# Editing a nanobody against a DUF1795 protein

The target is a DUF1795 domain-containing protein from Acidobacteriota.

Target sequence: MRTWALPLLCTVCLFAESAAGVRWTAPAGWKSEGTRPMRAASYAVPATQPDTENGECVVYFFGAGQGGGIEANIERWKGQFQSAGKPPAAKVNKKTVNTLAVTTVDMSGTYTGMGGPMAVQKTARPGYRLLGAIIEAPGGNLFVKFTGPAKTVGANQQRFEQFVASFRKN

Starting nanobody, numbered sequentially along the chain: QVQLVESGGGLVQPGRSLRLSCAASGYTISEDVIAWYRQAPGKQRELVASITSSGNTYYADSVKGRFTISRDNGKNTVYLQMNSLKPEDTAVYYCNVVLNDYWGQGTQVTVSS

Predicted starting complex, target first:
Amino acid sequence: MRTWALPLLCTVCLFAESAAGVRWTAPAGWKSEGTRPMRAASYAVPATQPDTENGECVVYFFGAGQGGGIEANIERWKGQFQSAGKPPAAKVNKKTVNTLAVTTVDMSGTYTGMGGPMAVQKTARPGYRLLGAIIEAPGGNLFVKFTGPAKTVGANQQRFEQFVASFRKN
Amino acid sequence: QVQLVESGGGLVQPGRSLRLSCAASGYTISEDVIAWYRQAPGKQRELVASITSSGNTYYADSVKGRFTISRDNGKNTVYLQMNSLKPEDTAVYYCNVVLNDYWGQGTQVTVSS
Repeated sequence: MRTWALPLLCTVCLFAESAAGVRWTAPAGWKSEGTRPMRAASYAVPATQPDTENGECVVYFFGAGQGGGIEANIERWKGQFQSAGKPPAAKVNKKTVNTLAVTTVDMSGTYTGMGGPMAVQKTARPGYRLLGAIIEAPGGNLFVKFTGPAKTVGANQQRFEQFVASFRKN
Repeated sequence: QVQLVESGGGLVQPGRSLRLSCAASGYTISEDVIAWYRQAPGKQRELVASITSSGNTYYADSVKGRFTISRDNGKNTVYLQMNSLKPEDTAVYYCNVVLNDYWGQGTQVTVSS
């Protein structure tokens, strides 16, 4: 009698995304764009009407001890936004997620990140929002940056929170 | 305003060398991960090399041993030394501050006999 048929977990390893000694689960409806150097994951987040641009959520990883400190990255992201000609206030929270220290960031305004080479991309996007998370993983920090039009990001805020909550040590 | 200005591209024969520069103004890049990307006609943009603030480097397999990325934080500049150039290195090369999503305008490199 052999009812111990372990489902072959090997078929799930391409769907259970991982880096830096942790794994996570992408929210339903976010379209994975695979892994690239420095980007452990990239997701296209479908636009929520009346927005016409998709949001983008990227998980950056540069190796152990790389990518800069938590405060430096919050200031970096604030510098990508303007509100009345100044960097906006950012809402910053610290928490523990499945034994991982996580710092979350939330800000809105005119986004000045380029999204690509200057010659082919707009340099400013009004009405944008960033939801960020810096996850202190065993193999080094992961930098999660979800940006997009404010309504699209807002409609996906719960999915982003669930995404961050899914990060756990391997 | 933040600007990244690439320079040093041009038309060269196979086997020759070029040195690209990426000079930043309006933003200090000393604590950032800086990357060089390239895009050839009809192809997707690809990562060529990157350098972290501590000096750790990455190179695409197609350029390892031929290209060297370096930084001079005193000049707020990153370099790409490109040796033993091949026709497949022909592309527009872009400088990128990765986590800030800042990009330059690109500089054309053409390797042709």

All structures and outcomes here are computed predictions, with no experimental test behind them.

## Step 1: V98P

Q: The binder's Val98, in CDR3, rests against the target's Met38, Tyr60 and Phe62. What does V98P do?

A: The modelled interface improves greatly, and the edit is kept. Pro98 holds only Met38, and several binder contacts with the target's Arg76 go. However, the binder's Tyr27 now meets Arg76, and its Ser53 hydrogen-bonds to the target's Gln66. Proline restricts the backbone, so it may favor a loop shape that seats the whole binder better.

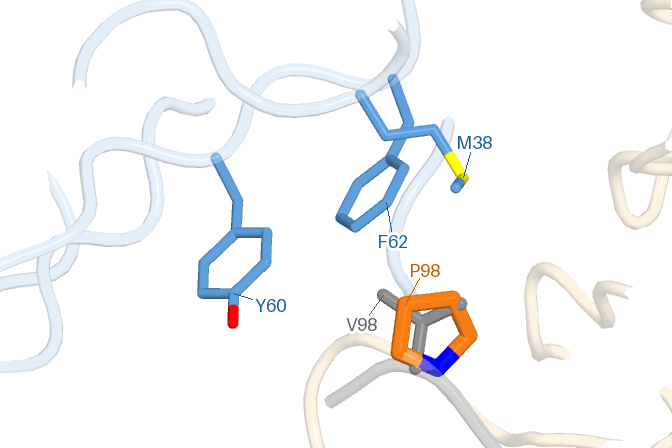
V98P near the target's Met38, Tyr60 and Phe62, with the old side chain gray, the new one orange and target residues blue. Here and below, any dashes link polar atoms that lie close in one sampled model; the text goes by what most predictions agree on, which may be fewer bonds.

## Step 2: E31S/N100L

Q: The binder's Glu31 (CDR1) grazes the target's Gly67 and Gly68. Its Asn100 (CDR3) lies against the target's Arg76 and hydrogen-bonds to Trp77 and, through its backbone, Gln80. How does E31S/N100L fare?

A: The modelled interface deteriorates sharply. Ser31 only brushes Arg76. Leu100 keeps Arg76 and Gln80, but its side chain cannot hydrogen-bond to Trp77, and neighboring bonds to the target's Trp77 and Tyr111 vanish too. Lost polarity is a plausible cause, though Ser31 may contribute.

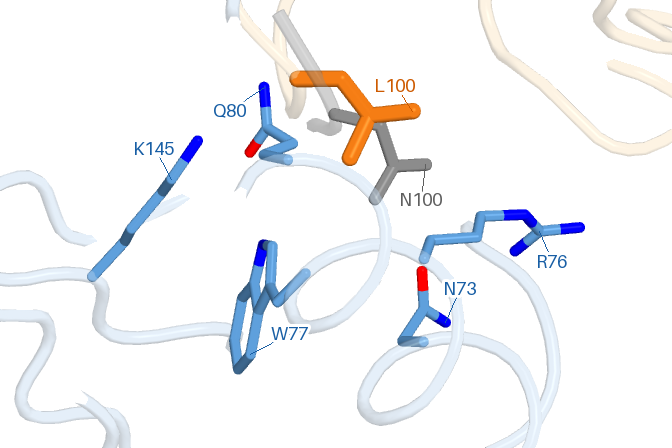
N100L with the target's Asn73, Arg76, Trp77, Gln80 and Lys145.

## Step 3: S30K/P98V

Q: The binder's Ser30 (CDR1) has no lasting target contact, and its Pro98 touches the target's Met38. What follows from S30K/P98V?

A: There is a large deterioration in the modelled interface. Lys30 finds no steady partner. Val98 regains the target's Tyr60 and Phe62, but the binder's Tyr27 leaves Arg76 and its Leu99 loses a backbone bond to Trp77. Together with step 1, this suggests that loop shape matters more than residue 98's own contacts.

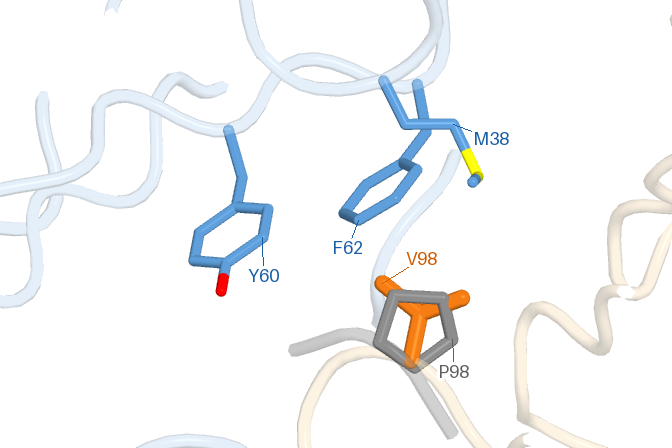
P98V with the target's Met38, Tyr60 and Phe62.

## Step 4: T52N/D101T

Q: The binder's Thr52 (CDR2) leans on the target's Gln66, while its Asp101 (CDR3) touches and hydrogen-bonds to the target's Tyr111. What happens with T52N/D101T?

A: The modelled interface deteriorates badly, and the binder can no longer be placed reliably. Losing threonine's branched shape at 52 or the carboxylate at 101 could be responsible.

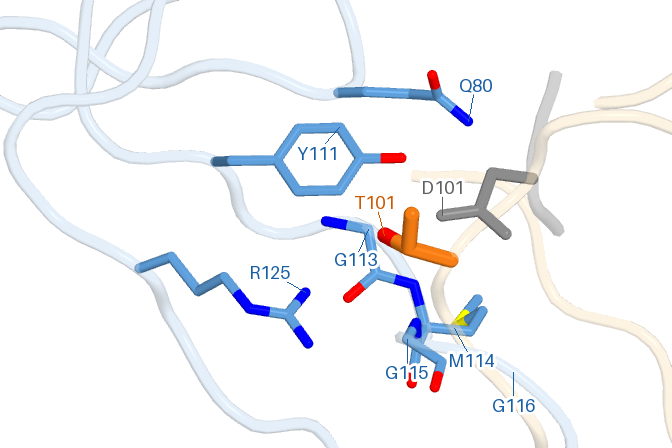
D101T, laid onto the earlier design's pose, near the target's Gln80, Tyr111 and Met114.

## Step 5: N100W

Q: The binder's Asn100 sits against the target's helical Arg76, Trp77 and Gln80. What is the effect of N100W?

A: This edit alone makes the modelled interface deteriorate steeply, leaving the binding mode uncertain. The indole is probably too bulky here, and it lacks asparagine's amide for hydrogen bonding.

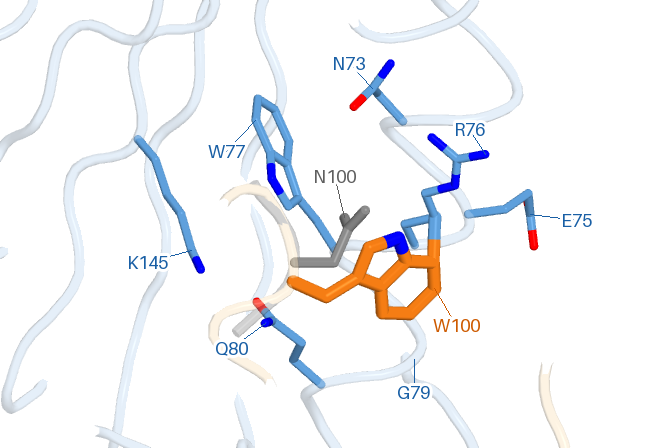
N100W among target residues including Asn73, Arg76, Trp77 and Gln80.

## Step 6: D32Y/D101Q

Q: The binder's Asp32 (CDR1) forms a salt bridge with the target's Arg76, and its Asp101 bonds to the target's Tyr111. Where does D32Y/D101Q lead?

A: It leads to a severe deterioration of the modelled interface, with no dependable placement. Both edits remove a negative charge. Tyrosine cannot form the salt bridge, which is a likely cost, but the two effects cannot be separated.

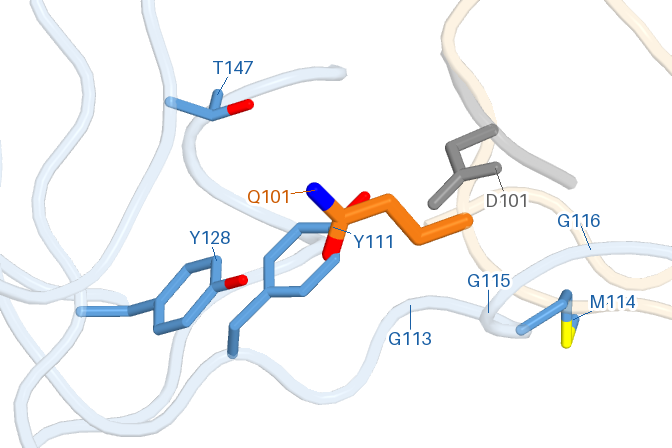
D101Q, laid onto the earlier design's pose, near the target's Tyr111, Met114 and Gly115.

## Step 7: S53L/L99F

Q: The binder's Ser53 (CDR2) hydrogen-bonds to the target's Gln66. Its Leu99 (CDR3) nestles among the target's Tyr60, Phe62, Asn73, Trp77 and Phe143, with backbone bonds to Trp77 and Lys145. What about S53L/L99F?

A: The modelled interface deteriorates heavily, and no trustworthy arrangement emerges. Leucine at 53 has no hydroxyl to offer Gln66, and phenylalanine may overfill the aromatic pocket.

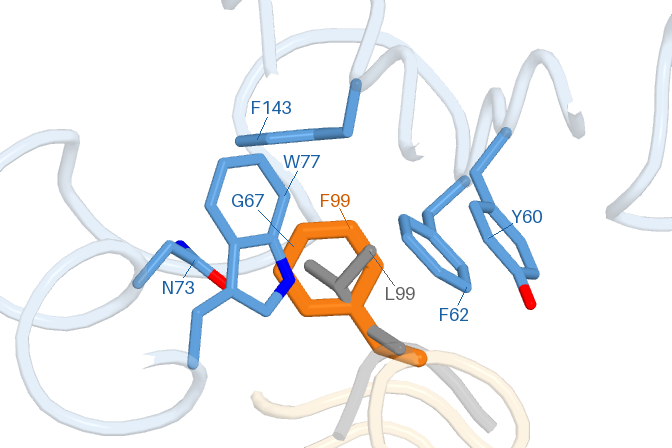
L99F among target residues including Tyr60, Phe62, Trp77 and Phe143.

## Step 8: Y58R

Q: The binder's Tyr58, in CDR2, lies against the target's Pro37. What does Y58R change?

A: The modelled interface deteriorates greatly, and the binder's position becomes unclear. Aromatic rings stack well on proline, and a flexible, charged arginine is probably a poor substitute.

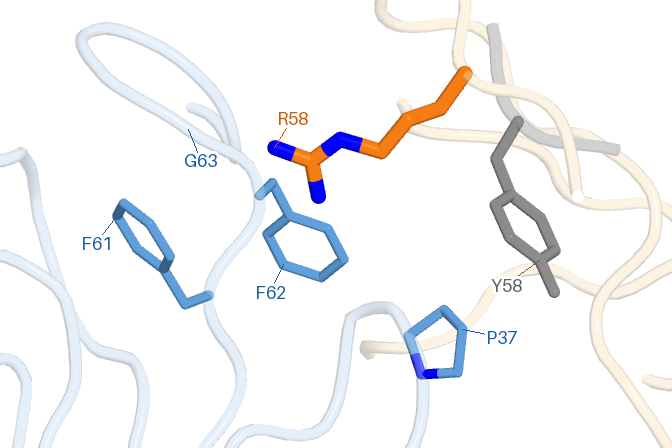
Y58R with the target's Pro37, Phe61, Phe62 and Gly63.

## Step 9: T52N/D101Y

Q: The binder's Thr52 contacts the target's Gln66, and its Asp101 contacts the target's Tyr111. How does T52N/D101Y turn out?

A: A large deterioration follows, with the modelled complex left unresolved. As in step 4, T52N comes with the loss of Asp101, so either edit could be the cause.

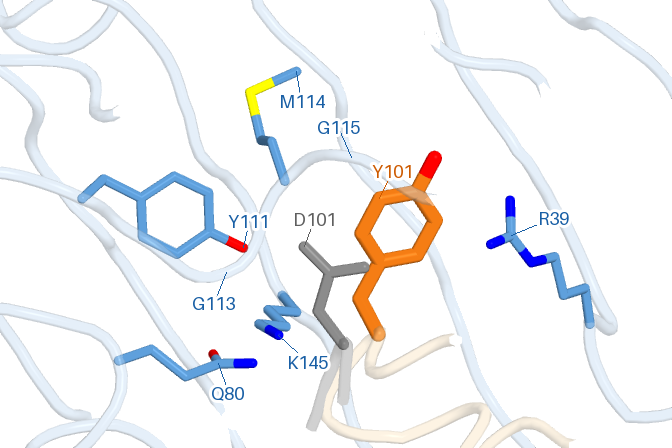
D101Y near target residues including Gln80, Tyr111, Met114 and Lys145.

## Step 10: S54N/N100Q

Q: The binder's Ser54 (CDR2) hydrogen-bonds to the target's Gln66, and its Asn100 engages the target's Arg76, Trp77 and Gln80. What comes of S54N/N100Q?

A: The modelled interface improves, and this becomes the best design so far. Asn54 still bonds to Gln66. Gln100 keeps asparagine's partners and adds a hydrogen bond to the target's Asn73, which the binder's Leu99 stops touching. A longer reach with the same amide may help, though neither edit is tested alone.

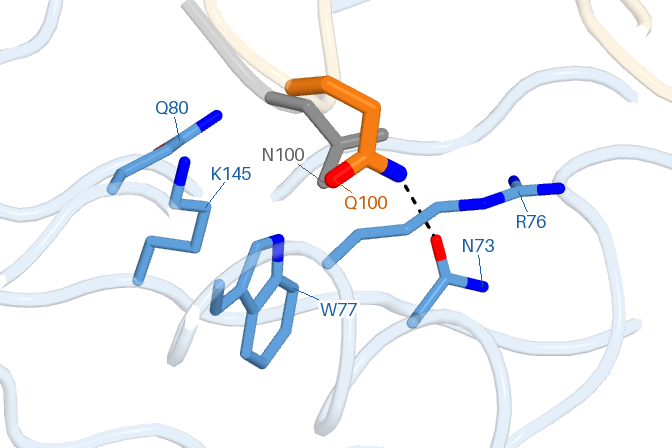
N100Q with the target's Asn73, Arg76, Trp77, Gln80 and Lys145.

## Step 11: N54R/L99F

Q: The binder's Asn54 bonds to the target's Gln66, and its Leu99 sits among the target's Tyr60, Phe62, Trp77 and Phe143. What does N54R/L99F bring?

A: The modelled interface deteriorates drastically, without a reliable binding mode. This echoes step 7 and adds to the suspicion that phenylalanine does not fit at 99, although the long, charged Arg54 could also be responsible.

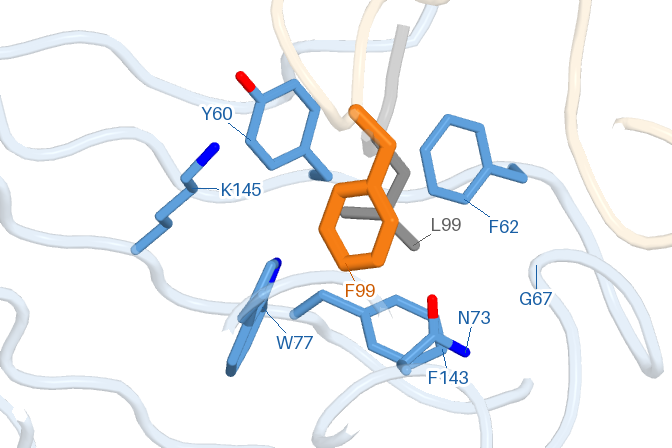
L99F with target residues including Tyr60, Phe62, Trp77, Phe143 and Lys145.

## Step 12: S53T/D101R

Q: The binder's Ser53 bonds to the target's Gln66. Its Asp101 bonds to the target's Tyr111 and to the backbone of Gly115. How does S53T/D101R compare?

A: The modelled interface deteriorates. Thr53 preserves the Gln66 bonds. Arg101 instead forms a salt bridge with the target's Glu56 and a hydrogen bond to Tyr60, but approaches the like-charged Arg39. The binder's Tyr27 and Asp32 lose their bonds to the target's Arg76, and its Leu99 loses the bond to Trp77. These losses and the repulsion may outweigh the new salt bridge.

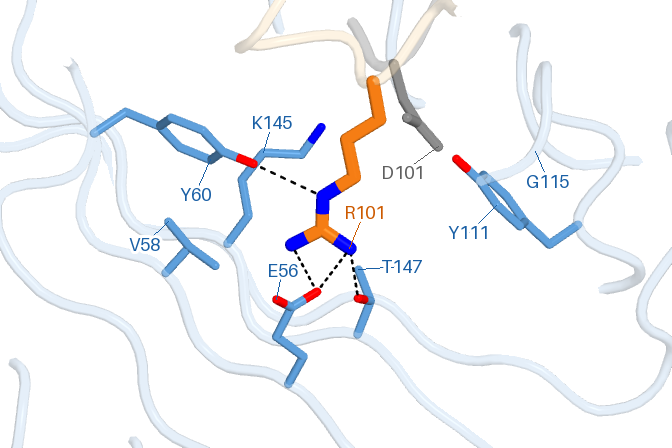
D101R with target residues including Glu56, Tyr60, Tyr111 and Gly115.

## Step 13: V33T/Y102M

Q: The binder's Val33 (CDR1) touches the target's Phe62, and its Tyr102 (CDR3) touches the target's Gln80. What results from V33T/Y102M?

A: The result is an improvement in the modelled interface, and both edits are carried forward. Thr33, similar in size to valine, keeps Phe62 and adds the target's Met38. Met102 settles against the target's Met114, while the binder's Asn54 gains contact with Gln66. Closer packing around the target's methionines may explain the gain, but the credit cannot be divided.

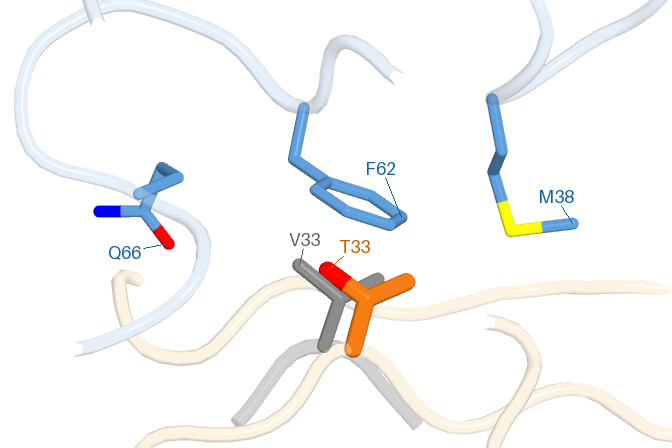
V33T with the target's Met38, Phe62 and Gln66.

## Step 14: E31T/D32Y

Q: The binder's Glu31 skims the target's Gly67 and Gly68, and its Asp32 pairs with the target's Arg76. What does E31T/D32Y do?

A: The modelled interface deteriorates sharply, and the binder's placement is in doubt. Since Glu31 makes so little contact and D32Y also appears in step 6, the lost salt bridge is the likelier cause.

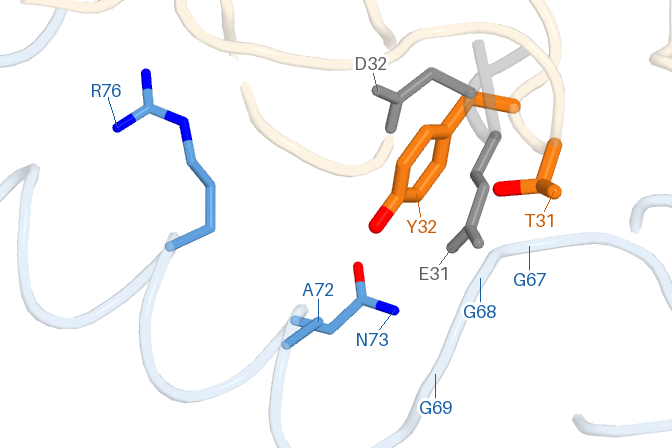
E31T and D32Y near target residues including Gly67, Gly68, Asn73 and Arg76.

## Step 15: T33W

Q: The binder's Thr33 lies against the target's Met38 and Phe62. What happens with T33W?

A: The modelled interface deteriorates greatly, and no clear arrangement remains. A space that accepts valine and threonine probably cannot hold tryptophan.

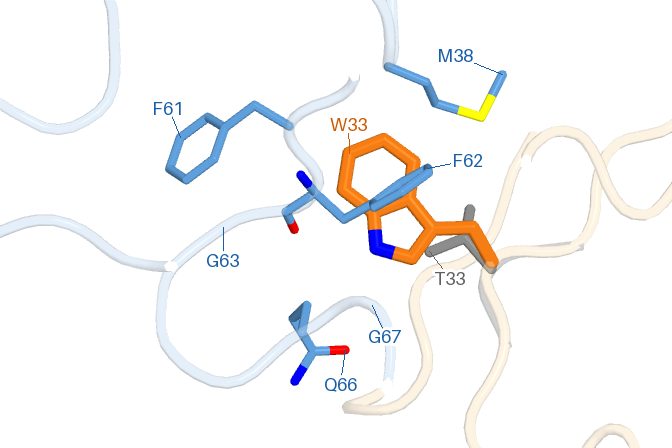
T33W, laid onto the earlier design's pose, near the target's Met38, Phe62 and Gln66.

## The best design

The best design overall comes from step 13 and carries V33T/S54N/V98P/N100Q/Y102M. Its modelled interface is predicted with confidence and is greatly improved over the start.

Final sequence: QVQLVESGGGLVQPGRSLRLSCAASGYTISEDTIAWYRQAPGKQRELVASITSNGNTYYADSVKGRFTISRDNGKNTVYLQMNSLKPEDTAVYYCNVPLQDMWGQGTQVTVSS

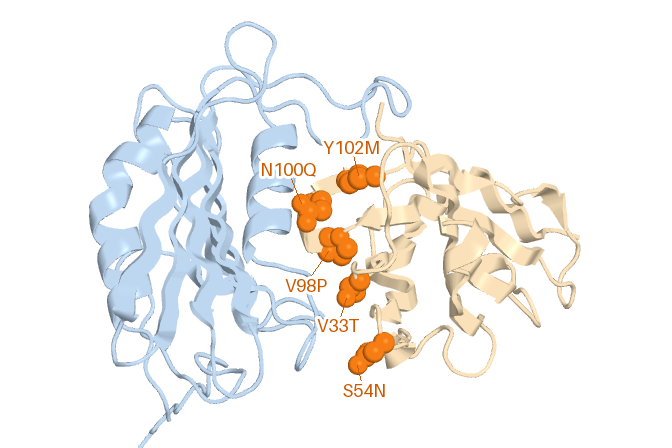
The final complex, with the target pale blue, the binder pale orange and side chains that differ from the start as orange spheres.

## What this target wants

The predictions favor a CDR3 with proline at binder position 98, the only edit shown to help on its own, and leucine at 99 in the target's pocket of Tyr60, Phe62, Trp77 and Phe143. An amide at 100, glutamine in the best design, suits the target's helix from Asn73 to Gln80. The binder's Asp101 and Met102 meet the target's Tyr111 and Met114.

Elsewhere, the predictions favor binder Asp32 and Tyr27 against the target's Arg76, a small residue at 33 against Met38 and Phe62, and tyrosine at 58 over Pro37. Compact polar residues at binder positions 52 to 54 suit the target's Gln66.

The clearest edits to avoid are tryptophan at 33 or 100 and arginine at 58. Designs with phenylalanine at 99, asparagine at 52, or a replacement for Asp32 or Asp101 also fare worse in the predictions, though that evidence comes only from paired edits.